Changes to a minibinder against an HPt domain-containing protein

The target was an HPt domain-containing protein from saccharomyceta.

Target sequence: MAPTTTTKTVEDPPKESPPPKKLPEMSEVLDKSTFEQILEMDDDDDRDFSKGIVYGFFDQAETTFEKMEKALEDKKLAELSSLGHFLKGSSATLGLNKVKDHCEKIQHYGAGKDETGTADEPDEETSLKHIKETLVEVKKDYKEVEQVLRNFYGEKKSPEVSSPSSK

Starting binder sequence: SDEEEAEEDLEALKLFFRLYMAYVAFRESVDEIIERLAEIAGGEAADKLERLKEEANETFFEIQDILIELLEELREERRRRRR

Predicted starting complex, target first:
Amino acid sequence: MAPTTTTKTVEDPPKESPPPKKLPEMSEVLDKSTFEQILEMDDDDDRDFSKGIVYGFFDQAETTFEKMEKALEDKKLAELSSLGHFLKGSSATLGLNKVKDHCEKIQHYGAGKDETGTADEPDEETSLKHIKETLVEVKKDYKEVEQVLRNFYGEKKSPEVSSPSSK
Amino acid sequence: SDEEEAEEDLEALKLFFRLYMAYVAFRESVDEIIERLAEIAGGEAADKLERLKEEANETFFEIQDILIELLEELREERRRRRR
Repeated sequence: MAPTTTTKTVEDPPKESPPPKKLPEMSEVLDKSTFEQILEMDDDDDRDFSKGIVYGFFDQAETTFEKMEKALEDKKLAELSSLGHFLKGSSATLGLNKVKDHCEKIQHYGAGKDETGTADEPDEETSLKHIKETLVEVKKDYKEVEQVLRNFYGEKKSPEVSSPSSK
Repeated sequence: SDEEEAEEDLEALKLFFRLYMAYVAFRESVDEIIERLAEIAGGEAADKLERLKEEANETFFEIQDILIELLEELREERRRRRR
């Protein structure tokens, strides 16, 4: 009996979903127009340039969140403001509007301001409480967009050699 | 020509992101160096190093804000061309 293909091919059905060239639905977590500009910078179908930017941001964000947790434990409001300011800017470059907006709130709370940056908040424990709550929310939004973007870059098209040489 | 302008826009955006990535890496290195030196030094020297880190971050915020303004200008220019 030579049903050689069934045991191997069945166990390996290529759930070749078409490569997700499409970004997720437009939402407050990702500005599609902004991110499409980033994708336009890629020279090749490998998307190495945009991927490097995005994965570099993942490293930045994860390191920053770890530093924020430590700064909360140490009650270092000025450091929390700096970390929020930094990640706000990096998030803006990618169109991660929810992450950016939460980071801006952390920046303001860490500077002794309310969430808009316009009124003083003299009670440091109130500021720390708001930052702790905001950090939970920004991590949630970050994980949502991180998963979408990793899936976008991490899935590989099986037939990658389908483009003929341009001779 | 439209092709030359589109290529120039993309090259400007690519240069921006190369420079921004270099800025981020540099700032992270400055922070790490100061943190490690403060751990070694302890005491009054560690306090001075933490103040120097704060001062450096103020400068990096100014640079970052300028870079984001430049990015917004590049994006605005590209939107105008898409008409």

All structures and binding outcomes described here were computed, and none was measured.

1. Phe17Ile with Met21Lys left predicted binding about level with the starting design, which remained the reference. In the binder's first helix, Phe17 had packed against target Ile38, Met41, Phe49, Ile53 and Thr93. The smaller isoleucine kept Met41, Phe49 and Ile53, and Lys21 touched target Ile53 as methionine had. Retaining the middle of this hydrophobic patch may have been sufficient.

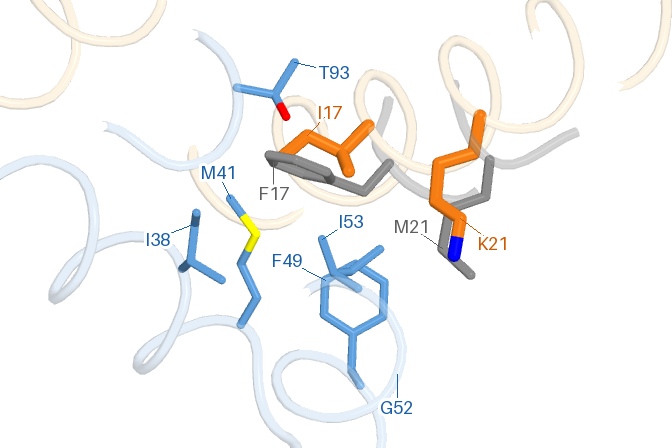
Phe17Ile and Met21Lys near target Ile38, Met41, Phe49, Ile53 and Thr93, with old side chains gray, new ones orange and target residues blue. The close-ups each come from a single predicted structure, whose polar contacts are dashed; the discussion ignores those that don't recur across predictions.

2. Phe16Val with Glu28Pro caused a large predicted loss. Neither first-helix position had engaged the target firmly, although Glu28 grazed target Gln60 and Phe86. Proline lacks a backbone amide hydrogen and may have distorted the helix. Elsewhere, binder Leu10, Phe61 and Leu71 lost packing on target Glu40, His85 and Thr93, respectively.

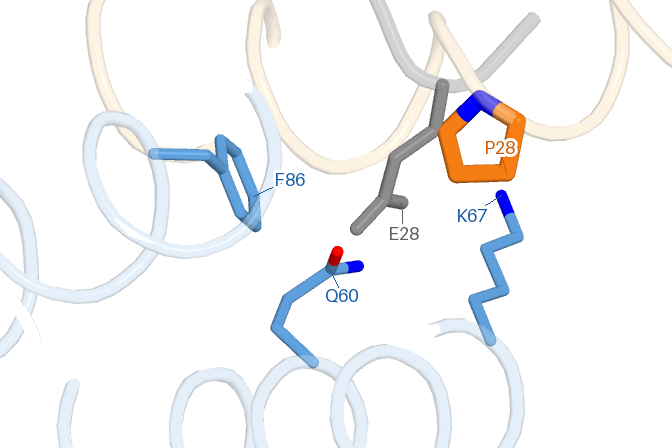
Glu28Pro with target Gln60, Lys67 and Phe86.

3. With Glu28Lys and Ala38Lys, the modelled interface improved, and this mutant became the reference. Neither lysine made a steady target contact, and the only addition was binder Phe16 packing on target Thr93. The binder's charge became less negative, which might matter near acidic target residues, but the contacts did not explain the gain.

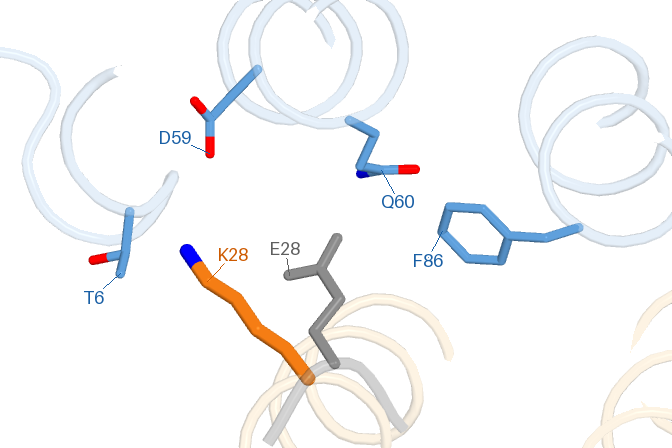
Glu28Lys with target Thr6, Asp59, Gln60 and Phe86.

4. Predicted affinity fell sharply with Lys28His and Gln64Leu. His28, like the lysine, had no steady partner. In the binder's second helix, Gln64 had hydrogen-bonded to the backbone of target His85, whereas leucine, with no polar group, only brushed target His85 and Phe86. Losing that bond was a plausible cause, although the two changes were not separated.

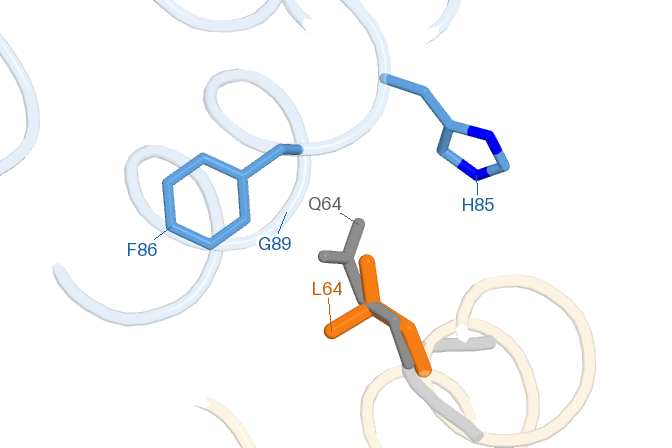
Gln64Leu with target His85, Phe86 and Gly89.

5. Leu10Ile and Arg78Tyr made no appreciable difference to predicted binding and were not retained. Ile10 preserved the leucine's packing on target Glu40 and Met41. Near the binder's C terminus, Tyr78 replaced a salt bridge to target Glu40 with a hydrogen bond and packed on target Gln37 and Glu40, perhaps an even exchange.

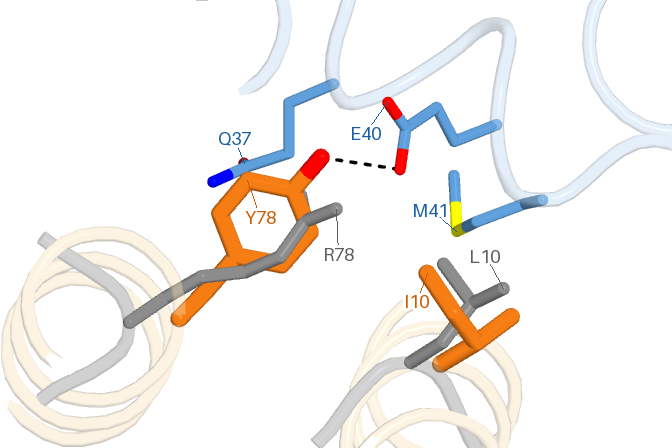
Arg78Tyr and Leu10Ile with target Gln37, Glu40 and Met41.

6. Arg27Asn with Leu71Val was predicted to destabilize the complex severely. Binder Arg27 had lain against target Phe86, and Leu71, on the other helix, against target Thr93. Both replacements are shorter and less favorable in helices, so packing or folding may have suffered. The mutant could not be placed reliably on the target, leaving its contacts unknown.

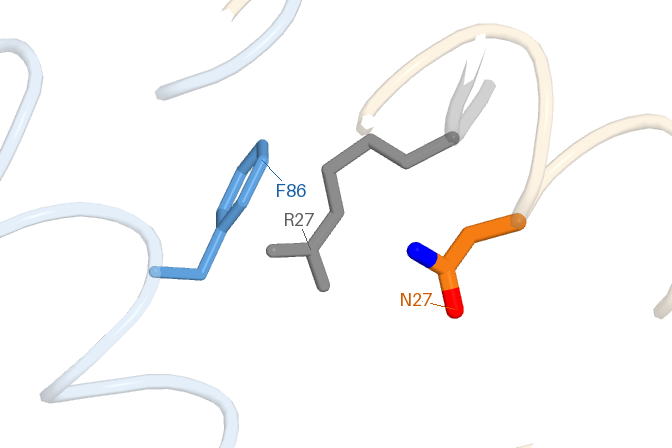
Arg27Asn with target Phe86.

7. Phe61Trp with Arg75Asn gave a predicted gain and supplied the new reference. Binder Phe61 had packed on target Ser82, His85 and Phe86. Tryptophan, larger and bearing a ring NH, kept the first two, reached target Gln107 instead of Phe86 and hydrogen-bonded to His85. Asn75 retained the arginine's hydrogen bond to target Gln37 but lost the one to the Thr93 backbone. Binder Leu13 and Tyr23 also gained packing on target Gln37 and Phe86, respectively, and binder Glu50 formed a salt bridge with target Lys76.

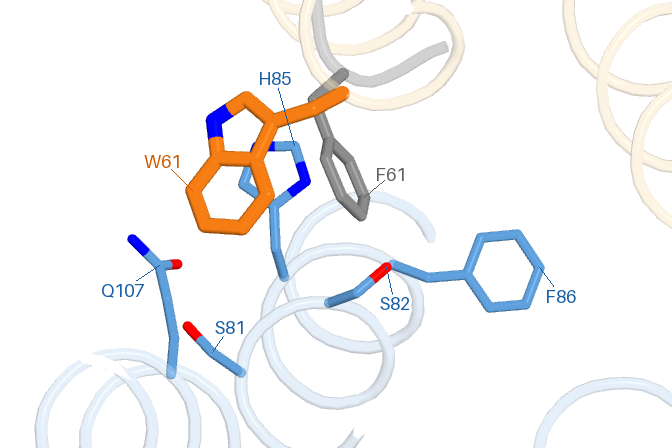
Phe61Trp with target Ser81, Ser82, His85, Phe86 and Gln107.

8. The reversion Asn75Arg, together with Arg82Lys, left predicted affinity essentially unchanged, and the reference stood. Arg75 hydrogen-bonded to target Gln37 and reached the backbone of target Ala92 and Thr93, while binder Arg78 lost its bond to Gln37. Binder position 82 had no steady contact in either form. This suggested that the preceding gain owed little to Asn75.

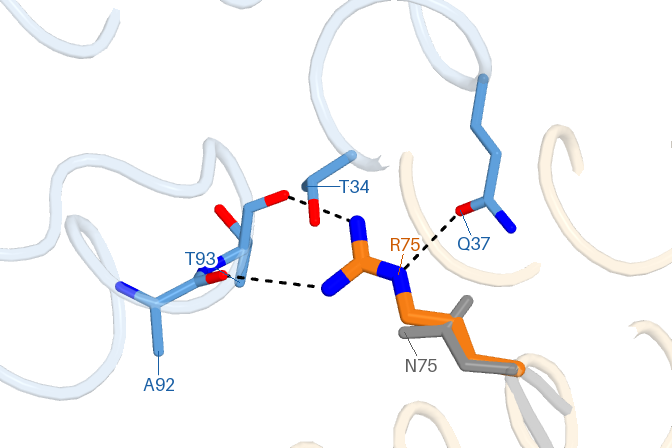
Asn75Arg with target Thr34, Gln37, Ala92 and Thr93.

9. Ile68Val with Asn75Arg produced neither a predicted gain nor a loss. Binder Ile68 had packed over target Gly89, where the absence of a side chain allows close approach, and the shorter valine scarcely reached it. Arg75 again bonded to the target Thr93 backbone, while binder Arg78 lost contact with target Gln37. Looser packing over the glycine appeared tolerable in this pairing.

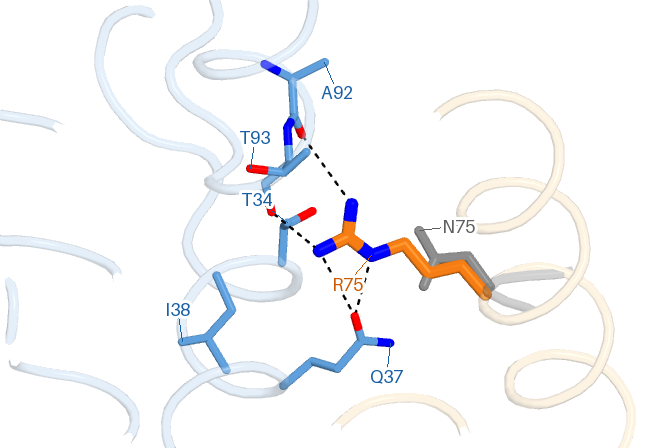
Asn75Arg with target Thr34, Gln37, Ile38, Ala92 and Thr93.

10. Predicted binding also held steady with Trp61Met and Asn75Arg, so the reference was kept. Met61 packed on target Ser82 and His85 but gave up the Gln107 contact and the hydrogen bond to His85. Arg75 regained its bonds to the target backbone. Either these compensated, or a flexible nonpolar side chain served about as well as tryptophan.

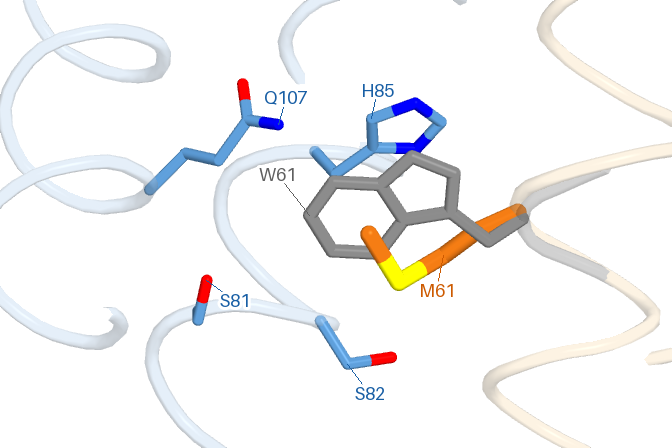
Trp61Met with target Ser81, Ser82, His85 and Gln107.

11. With Val24Lys and Gln64His, the modelled interface deteriorated markedly. Binder Val24 had packed on target Gln60 and Phe86. Lysine kept Phe86 and hydrogen-bonded to target Gln60 and Ser90, but may have paid a price for confining a charge there. In the reference, Gln64 bonded to both the backbone and side chain of target His85, and histidine made neither bond. Binder Asp31 and Glu50 also lost salt bridges to target Lys67 and Lys76, respectively.

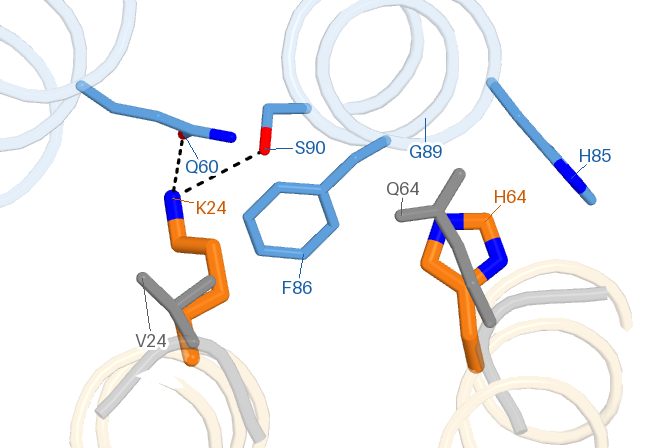
Gln64His and Val24Lys with target Gln60, His85, Phe86, Gly89 and Ser90.

12. Predicted binding was weaker with Leu10Tyr and Lys14Glu. Tyr10 kept its contact with target Glu40 and Glu14 its contact with target Phe49, but both lost target Met41. The charge reversal also removed the salt bridge from binder Lys14 to target Asp43. A carboxylate probably suited this acidic stretch poorly, although the lost packing could also have contributed.

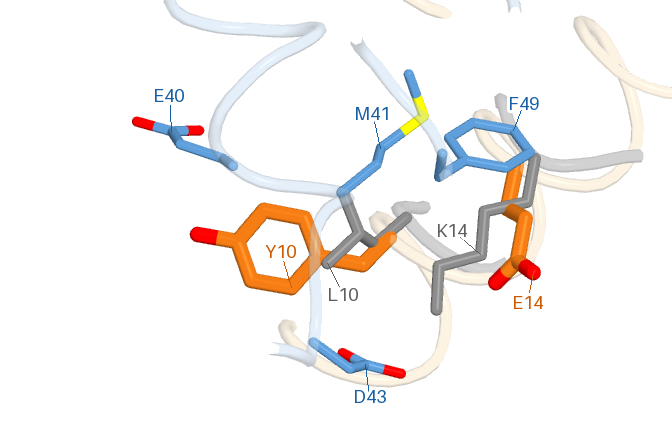
Lys14Glu and Leu10Tyr with target Glu40, Met41, Asp43 and Phe49.

13. Tyr20Phe with Asn75Arg was neutral for predicted affinity and was not carried forward. Removing the hydroxyl from binder Tyr20 eliminated hydrogen bonds to the side chain and backbone of target Ser90, while the ring still packed on target Ser90 and Thr93. Arg75 bonded to the target backbone as before. The ring's packing may therefore have mattered more than the hydroxyl.

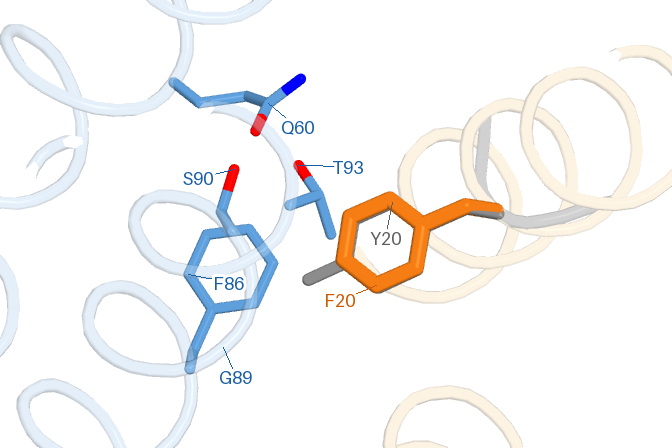
Tyr20Phe with target Gln60, Phe86, Gly89, Ser90 and Thr93.

14. A large predicted loss followed Leu10Lys and Gln64Met. No dependable binding arrangement emerged, so the new contacts could not be assigned. Lysine introduced a charge where leucine had covered target Met41, and methionine lacked the amide with which Gln64 had bonded to target His85. Either could have been responsible.

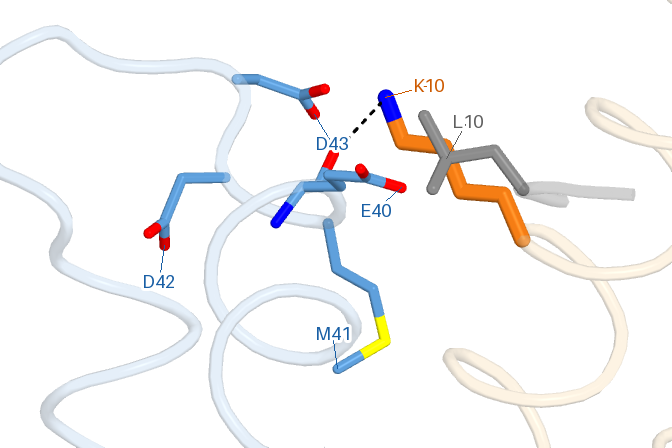
Leu10Lys with target Glu40, Met41, Asp42 and Asp43.

15. Trp61Met with Gln64Asp was predicted to destabilize the complex. Met61 again packed on target Ser82 and His85, whereas Asp64 made only glancing contact with target His85 and Phe86. Aspartate is shorter than glutamine and cannot donate a hydrogen bond to a backbone carbonyl. Because Met61 had been tolerated in mutant 10, albeit alongside Arg75, position 64 was the likelier source of the loss.

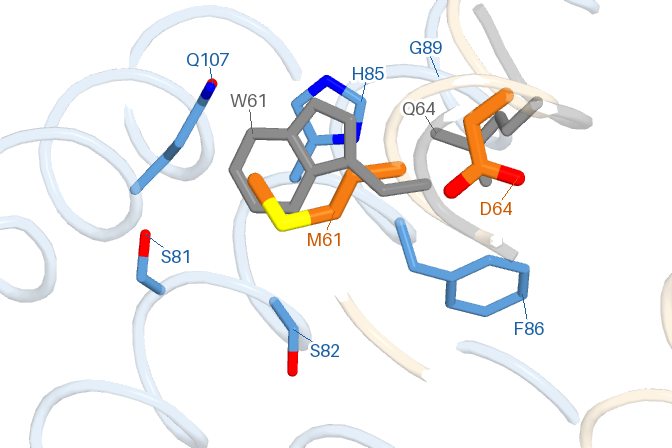
Trp61Met and Gln64Asp with target Ser81, Ser82, His85, Phe86, Gly89 and Gln107.

The best design overall was mutant 7, which carried Glu28Lys, Ala38Lys, Phe61Trp and Arg75Asn. Its predicted binding was stronger than that of the starting design, and its interface was modelled with confidence.

Final binder sequence: SDEEEAEEDLEALKLFFRLYMAYVAFRKSVDEIIERLKEIAGGEAADKLERLKEEANETFWEIQDILIELLEELNEERRRRRR

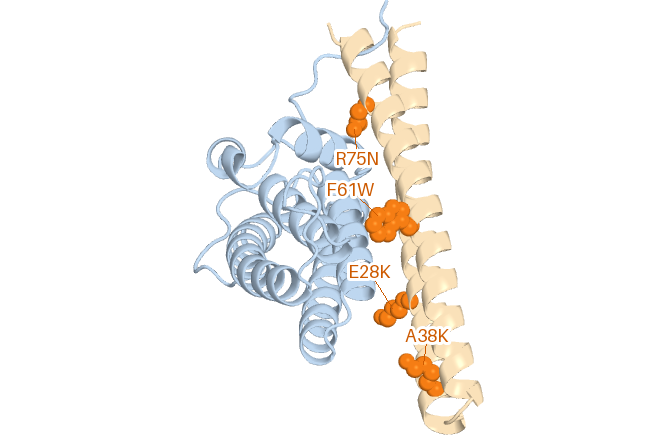
The final complex, with the target pale blue, the binder pale orange and side chains that differ from the start shown as orange spheres.

The predictions favored a binder that covered two regions of this target. At the patch formed by target Met41, Phe49 and Ile53, they favored leucine or isoleucine at binder position 10 and phenylalanine or isoleucine at 17, with Lys14 facing target Asp43. Along target Ser82 to Thr93, they favored an aromatic ring at binder position 20, tryptophan or methionine at 61, and glutamine at 64 to hydrogen-bond with target His85. All four replacements of Gln64 accompanied predicted losses, although each came with a second change. Binder Val24, Arg27 and Leu71 also packed on target Phe86 or Thr93 and appeared worth preserving. Around target Gln37 and Glu40, the binder accepted asparagine or arginine at 75 and arginine or tyrosine at 78. With the same caution about paired changes, the predictions argued against proline within the first helix, lysine at binder position 10 or 24, an acidic residue at 14, and shortening positions 27 and 71 together.